Side-chain substitutions in a minibinder against a mycobacterial anti-sigma factor antagonist

A valine near the end of a helix offered a distinctly hydrophobic foothold on the target, an anti-sigma factor antagonist from Mycobacterium sp. Beside it ran a leucine-rich patch bordered by polar and charged residues. All structures here were modeled, so every effect on binding was a prediction rather than a measurement.

Target sequence: MPPLTVSEDQVQDAVVVRVAGDLDAASADALRTGLRGALPGAAQQPSRLLVVDLTEVSYFGSAGLNAMLDCRDEAAAQHVTMTLVAKHPVVTRPIEVTGLGDVLPVHPTVAAALEGTGPPG

Starting binder, 78 residues: NILENILKNIKKNVEEVKKELDDKQRAKLDKILEIYYKKYDEAKKKDDKSVKETLIAMAIFVAAFLGSPEDALTLSRP

Folding the sequences together gives this model.
Amino acid sequence: MPPLTVSEDQVQDAVVVRVAGDLDAASADALRTGLRGALPGAAQQPSRLLVVDLTEVSYFGSAGLNAMLDCRDEAAAQHVTMTLVAKHPVVTRPIEVTGLGDVLPVHPTVAAALEGTGPPG
Amino acid sequence: NILENILKNIKKNVEEVKKELDDKQRAKLDKILEIYYKKYDEAKKKDDKSVKETLIAMAIFVAAFLGSPEDALTLSRP
Repeated sequence: MPPLTVSEDQVQDAVVVRVAGDLDAASADALRTGLRGALPGAAQQPSRLLVVDLTEVSYFGSAGLNAMLDCRDEAAAQHVTMTLVAKHPVVTRPIEVTGLGDVLPVHPTVAAALEGTGPPG
Repeated sequence: NILENILKNIKKNVEEVKKELDDKQRAKLDKILEIYYKKYDEAKKKDDKSVKETLIAMAIFVAAFLGSPEDALTLSRP
């Protein structure tokens, strides 16, 4: 039973990383590896957009949020915009409490993330 | 600074949470927060990674508290 799955997809001209399961201390390294691996592809797209889809995340601990912030810093260094997709308070509430929505924008769906941060035509 | 902004927002949310607590719950919250603030002060002497880790852990605790204060006070171990 894998505790976390991380898969990469391309939707339009954005790289989408889909995450499912528990984001905790045991799985944070797998998440970091998946996100870091997606950055070169995102940097090569016109949108320079990395969407991290957390819709299927069931637990979002401090290790997960730390991993997101680390990846956001790495993405910014490569001029890649990192955005999140989440609806469940298990993910959205920690981001609200930290005030990180300005640097880690959260959208309710992948479609919304692509529309809100998509490339100029 | 992103770390300073995180702390500022955590403190704002703590104040909102405290408005809804009775004196006993507030005392328990303050005890746990004191532990986190001590860890924050220690982390500042080490490096930014330690500060970030401490602040994020504090934020997760506060976020859980907003959902269910009783559960957060019972389950939290700073």

Binder helix 1 laid Ile2, Ile6, Asn9 and Asn13 along the target stretch from that valine, Val97, to Leu100. Helix 3 set Ile56 against target Ser62, Leu65, Asn66 and Leu69, and Ala63 against target Arg93 and Pro94. All substitutions were in the binder, and each mutant was compared with the parent sequence, the best design up to that point.

The first mutant, N5I with A59S, scored below the parent sequence. Ser59 gained a hydrogen bond to the backbone of target Val97, but binder Ile2, Ile6 and Asn13 each lost a contact, which may have outweighed it.

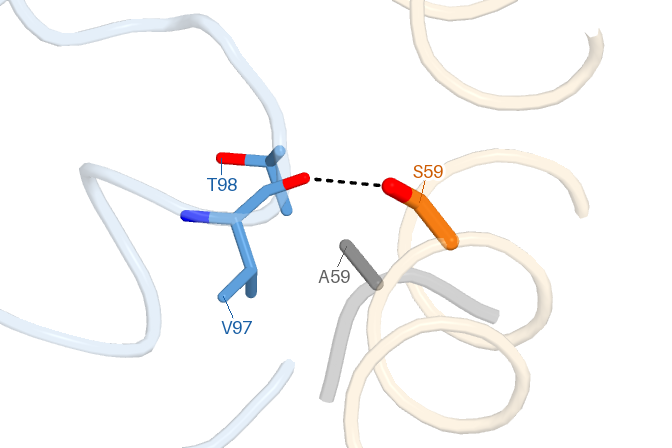
A59S beside target Val97 and Thr98, with the old side chain gray, the new one orange and the target blue. Here and below, any dashes link polar atoms that lie close in one sampled model; only those that persist from model to model count as bonds in the text.

With N5D and A59R, computed binding went down sharply. Ala59 had grazed target Val97 and Thr98, where arginine probably lacked room, although the mutant could not be placed reliably.

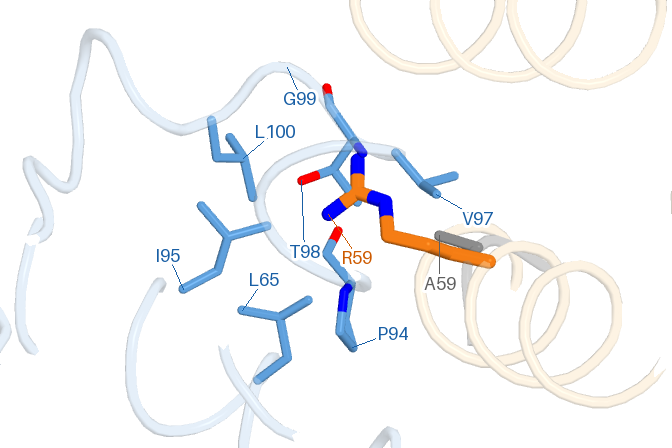
A59R laid onto the parent's pose, near target Pro94, Val97 and Thr98.

I2V with E53P was predicted to weaken binding greatly, and left the binding geometry uncertain. Valine shortened a side chain that had rested on target Leu100, while proline, which lacks a backbone amide hydrogen, may have disrupted helix 3.

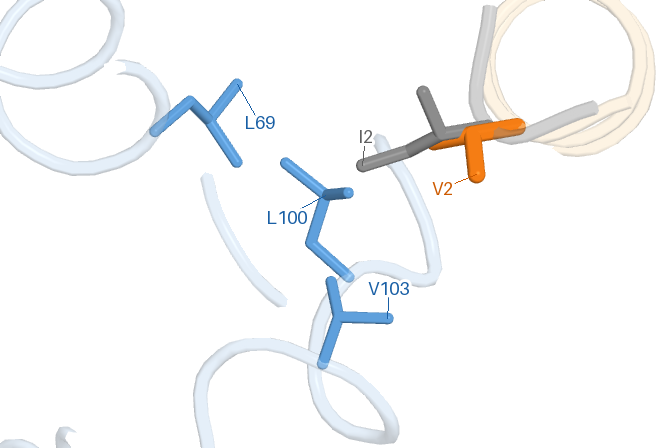
I2V with target Leu69, Leu100 and Val103.

The N5L and N9E mutant was far inferior by the score, with no dependable model of the complex. Asn9 had lain against target Thr98 and Gly99, where backbone carbonyls might disfavor a negative charge.

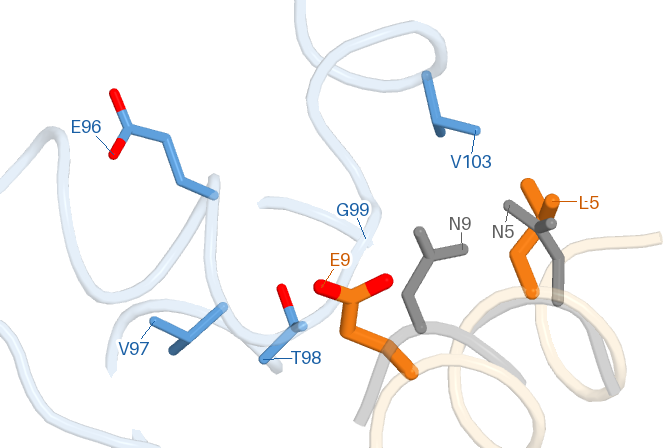
N9E and N5L near target Val97, Thr98 and Gly99.

Combining I10H with N13K sent computed binding far down and left the pose unresolved. Both original residues had touched target Val97, Ile10 only lightly. A polar ring at position 10 may also have disturbed the binder's own packing.

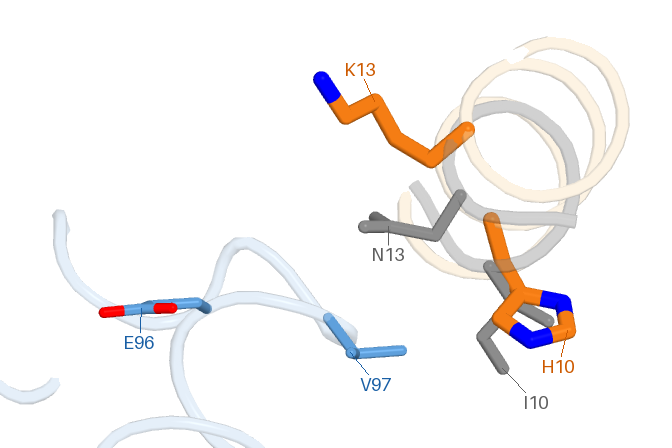
N13K and I10H laid onto the parent's pose beside target Glu96 and Val97.

The N13H and I60V mutant scored above the parent sequence and replaced it. His13 kept the contact with target Val97, perhaps offering it a broader surface, while Val60 stayed against target Gly61 and Ser62 but gave up Pro94. The contacts did not clearly explain the gain.

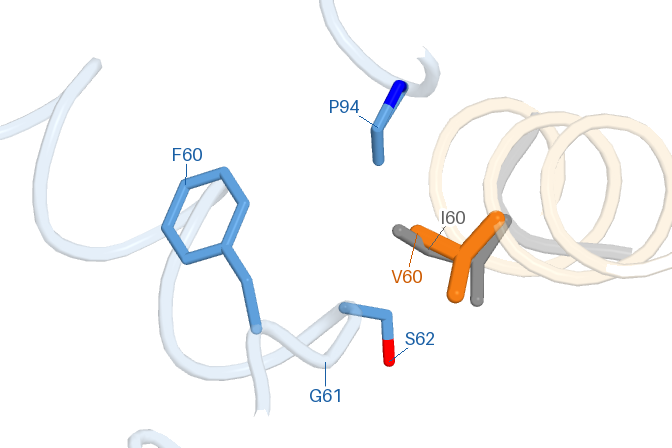
I60V with target Phe60, Gly61, Ser62 and Pro94.

Together, D22T, A59G, L66K and P78Y were predicted to strengthen binding, and all were carried forward. Gly59 touched target Val97 more lightly than alanine had, while binder Ala63 gained contact with that valine and His13 formed a hydrogen bond to the backbone of target Glu96. Removing a methyl group may have let the helices settle closer, though A59G was never tested alone. Lys66 lay against target Arg93 as leucine had, and Thr22 and Tyr78 made no lasting contact.

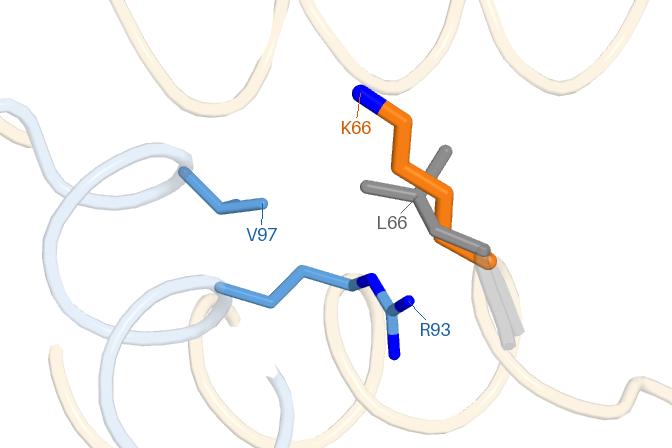
L66K beside target Arg93 and Val97.

A57G with A63T scored far below the new parent sequence. Thr63 retained target Arg93 and Pro94 but lost Val97, suggesting that a branched, polar side chain fitted poorly there. Gly57 still brushed target Ser62, but a second glycine so near Gly59 may have destabilized the helix.

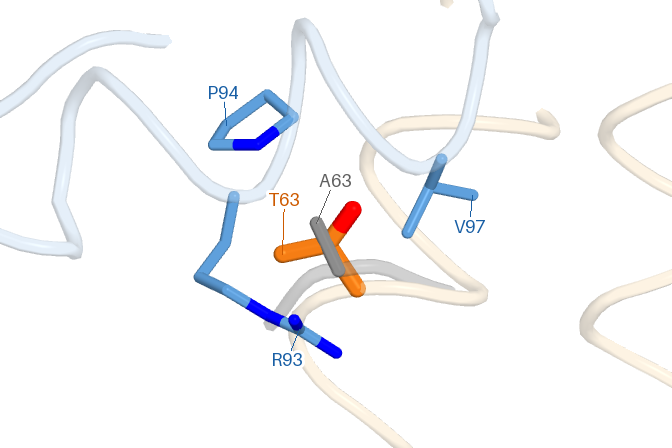
A63T among target Arg93, Pro94 and Val97.

A mutant bearing N9A, I10W, E53R and A63L was greatly inferior by the score and had no reliable placement. Ile10 had shared a backbone hydrogen bond with target Val97, and Ala63 had sat against the same residue, so added bulk at either position could have forced the partners apart.

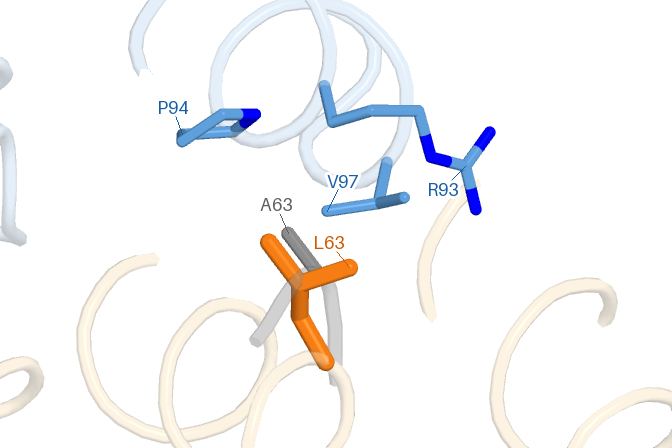
A63L with target Arg93, Pro94 and Val97.

After E53D and K66N, computed binding went down. Asp53 still skimmed target Asn66, and the binder's new asparagine still met target Arg93, but His13 lost its hydrogen bond to target Glu96. The local contacts did not reveal why.

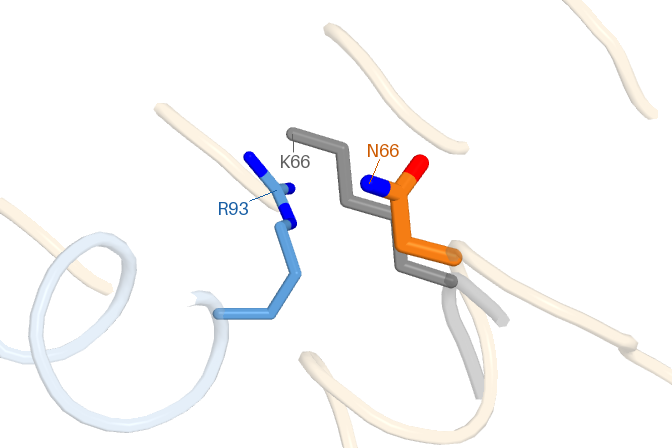
K66N beside target Arg93.

I10H with A63K was predicted to weaken binding severely. No trustworthy pose emerged, but lysine, like threonine and leucine before it, plausibly overfilled the space alanine had occupied against target Arg93, Pro94 and Val97. I10H could also have contributed.

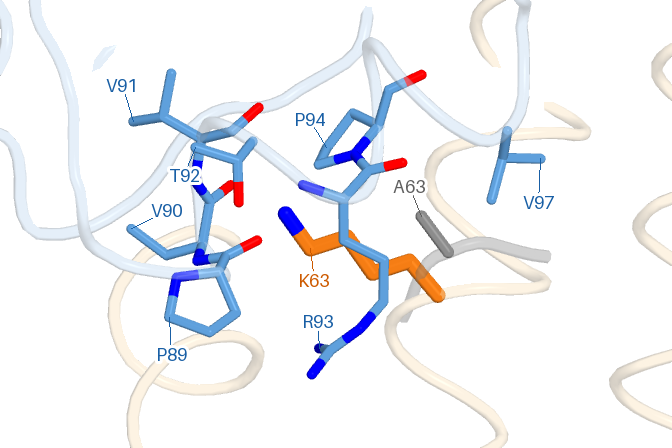
A63K laid onto the parent's pose, near target Arg93, Pro94 and Val97.

The pair I56V and V62K scored far below the parent sequence, and its position on the target was uncertain. Valine would reach less far toward target Leu65 and Leu69, and lysine put a charge where binder Val62 had covered target Val97. Either could have cost hydrophobic contact.

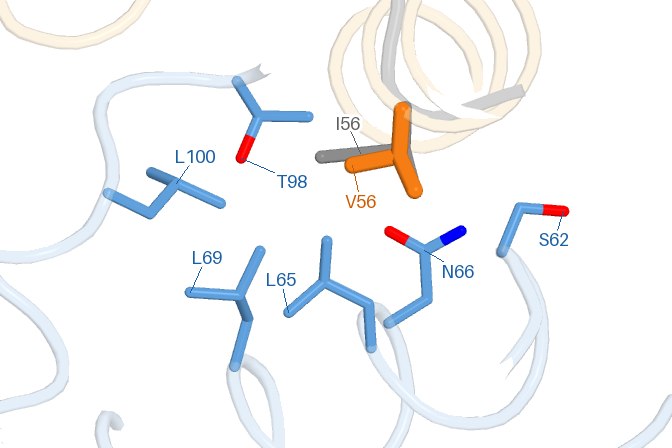
I56V among target Ser62, Leu65, Asn66 and Leu69.

With K49R and K52R, computed binding went up, and both substitutions entered the parent sequence. Lys52 had formed a salt bridge with target Asp70. Arg52 kept it, leaned on target Leu69, and hydrogen-bonded to both the side chain and backbone of target Asn66. Position 49, previously without a steady partner, now also paired with Asp70, despite the nearby positive charge of target Arg32. Arginine's broad guanidinium group can serve several acceptors at once, which probably suited this polar rim.

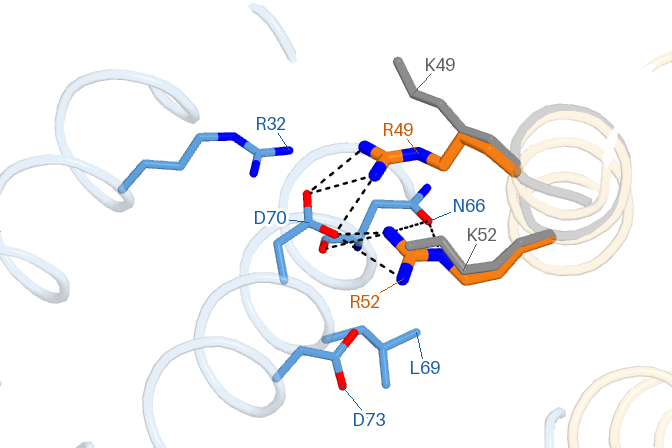
K52R and K49R with target Arg32, Asn66, Leu69 and Asp70.

The mutant combining N9S, R49K, I56M and K66R was inferior by the score. Ser9 gained hydrogen bonds to the target backbone, Lys49 kept the salt bridge to Asp70, and Arg66 paired with target Glu96, though close to the like charge of Arg93. Met56 exchanged target Leu69 for Thr98 and Leu100. Meanwhile binder Ile2 lost Leu100 and His13 lost its hydrogen bond, so the new contacts may have come at the expense of helix 1's fit.

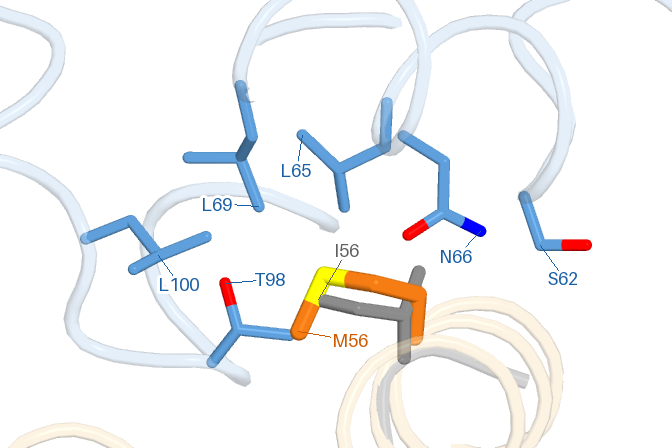
I56M with target Leu65, Leu69, Thr98 and Leu100.

I2F with E53K left computed binding about level and was not retained. Phe2 reached target Val103 as well as Leu100, while Lys53, like the glutamate before it, only skimmed target Asn66. Both positions appeared to allow some variation.

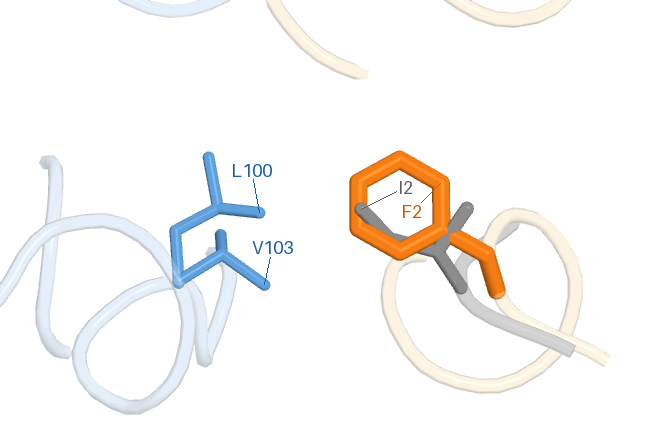
I2F beside target Leu100 and Val103.

E70D with T74A scored about the same as the parent sequence, which stayed unchanged. These helix 4 positions had no consistent contact with the target before or after substitution.

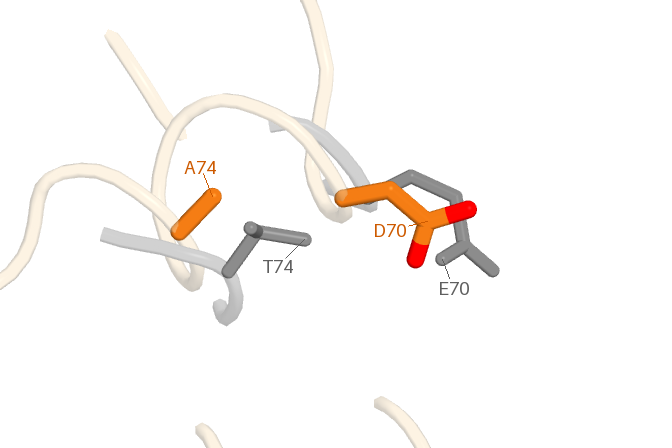
E70D and T74A, with no target residue near enough to be drawn.

The best design overall carried N13H, D22T, K49R, K52R, A59G, I60V, L66K and P78Y. It scored far above the starting binder, and its interface was predicted with confidence.

Final sequence: NILENILKNIKKHVEEVKKELTDKQRAKLDKILEIYYKKYDEAKKKDDRSVRETLIAMGVFVAAFKGSPEDALTLSRY

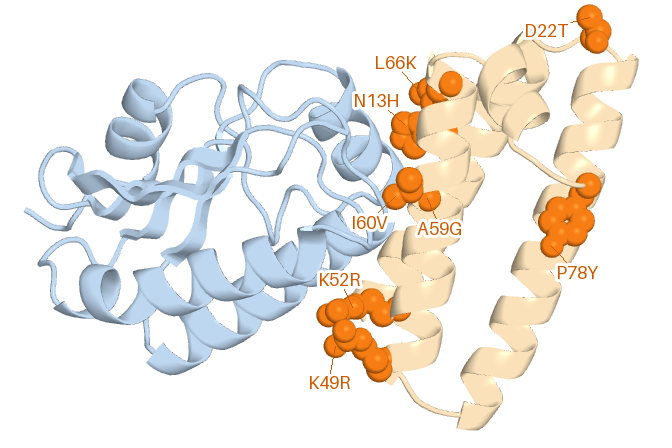
The final complex, with the target pale blue, the binder pale orange and side chains that differ from the start as orange spheres.

The predictions favored a binder that closely surrounded target Val97, using the backbone of Ile10, the side chains of Val62 and Ala63, and His13, which also bonded to the backbone of target Glu96. Along the neighboring patch they favored hydrophobic residues at binder positions 2 and 6 against target Leu100, asparagine at 9 against Thr98 and Gly99, isoleucine at 56 against Leu65 and Leu69, and valine at 60 against Gly61 and Ser62. At the polar rim, arginines at 49 and 52 engaged target Asp70, with the latter also holding Asn66.

Because substitutions always came in groups, these preferences remained inferences. The predictions favored keeping positions 59 and 63 very small, and avoiding proline in helix 3, charge at positions 9 and 62, and aromatic rings at 10. They also cautioned against adding a hydrogen bond or salt bridge at the cost of existing contacts along helix 1.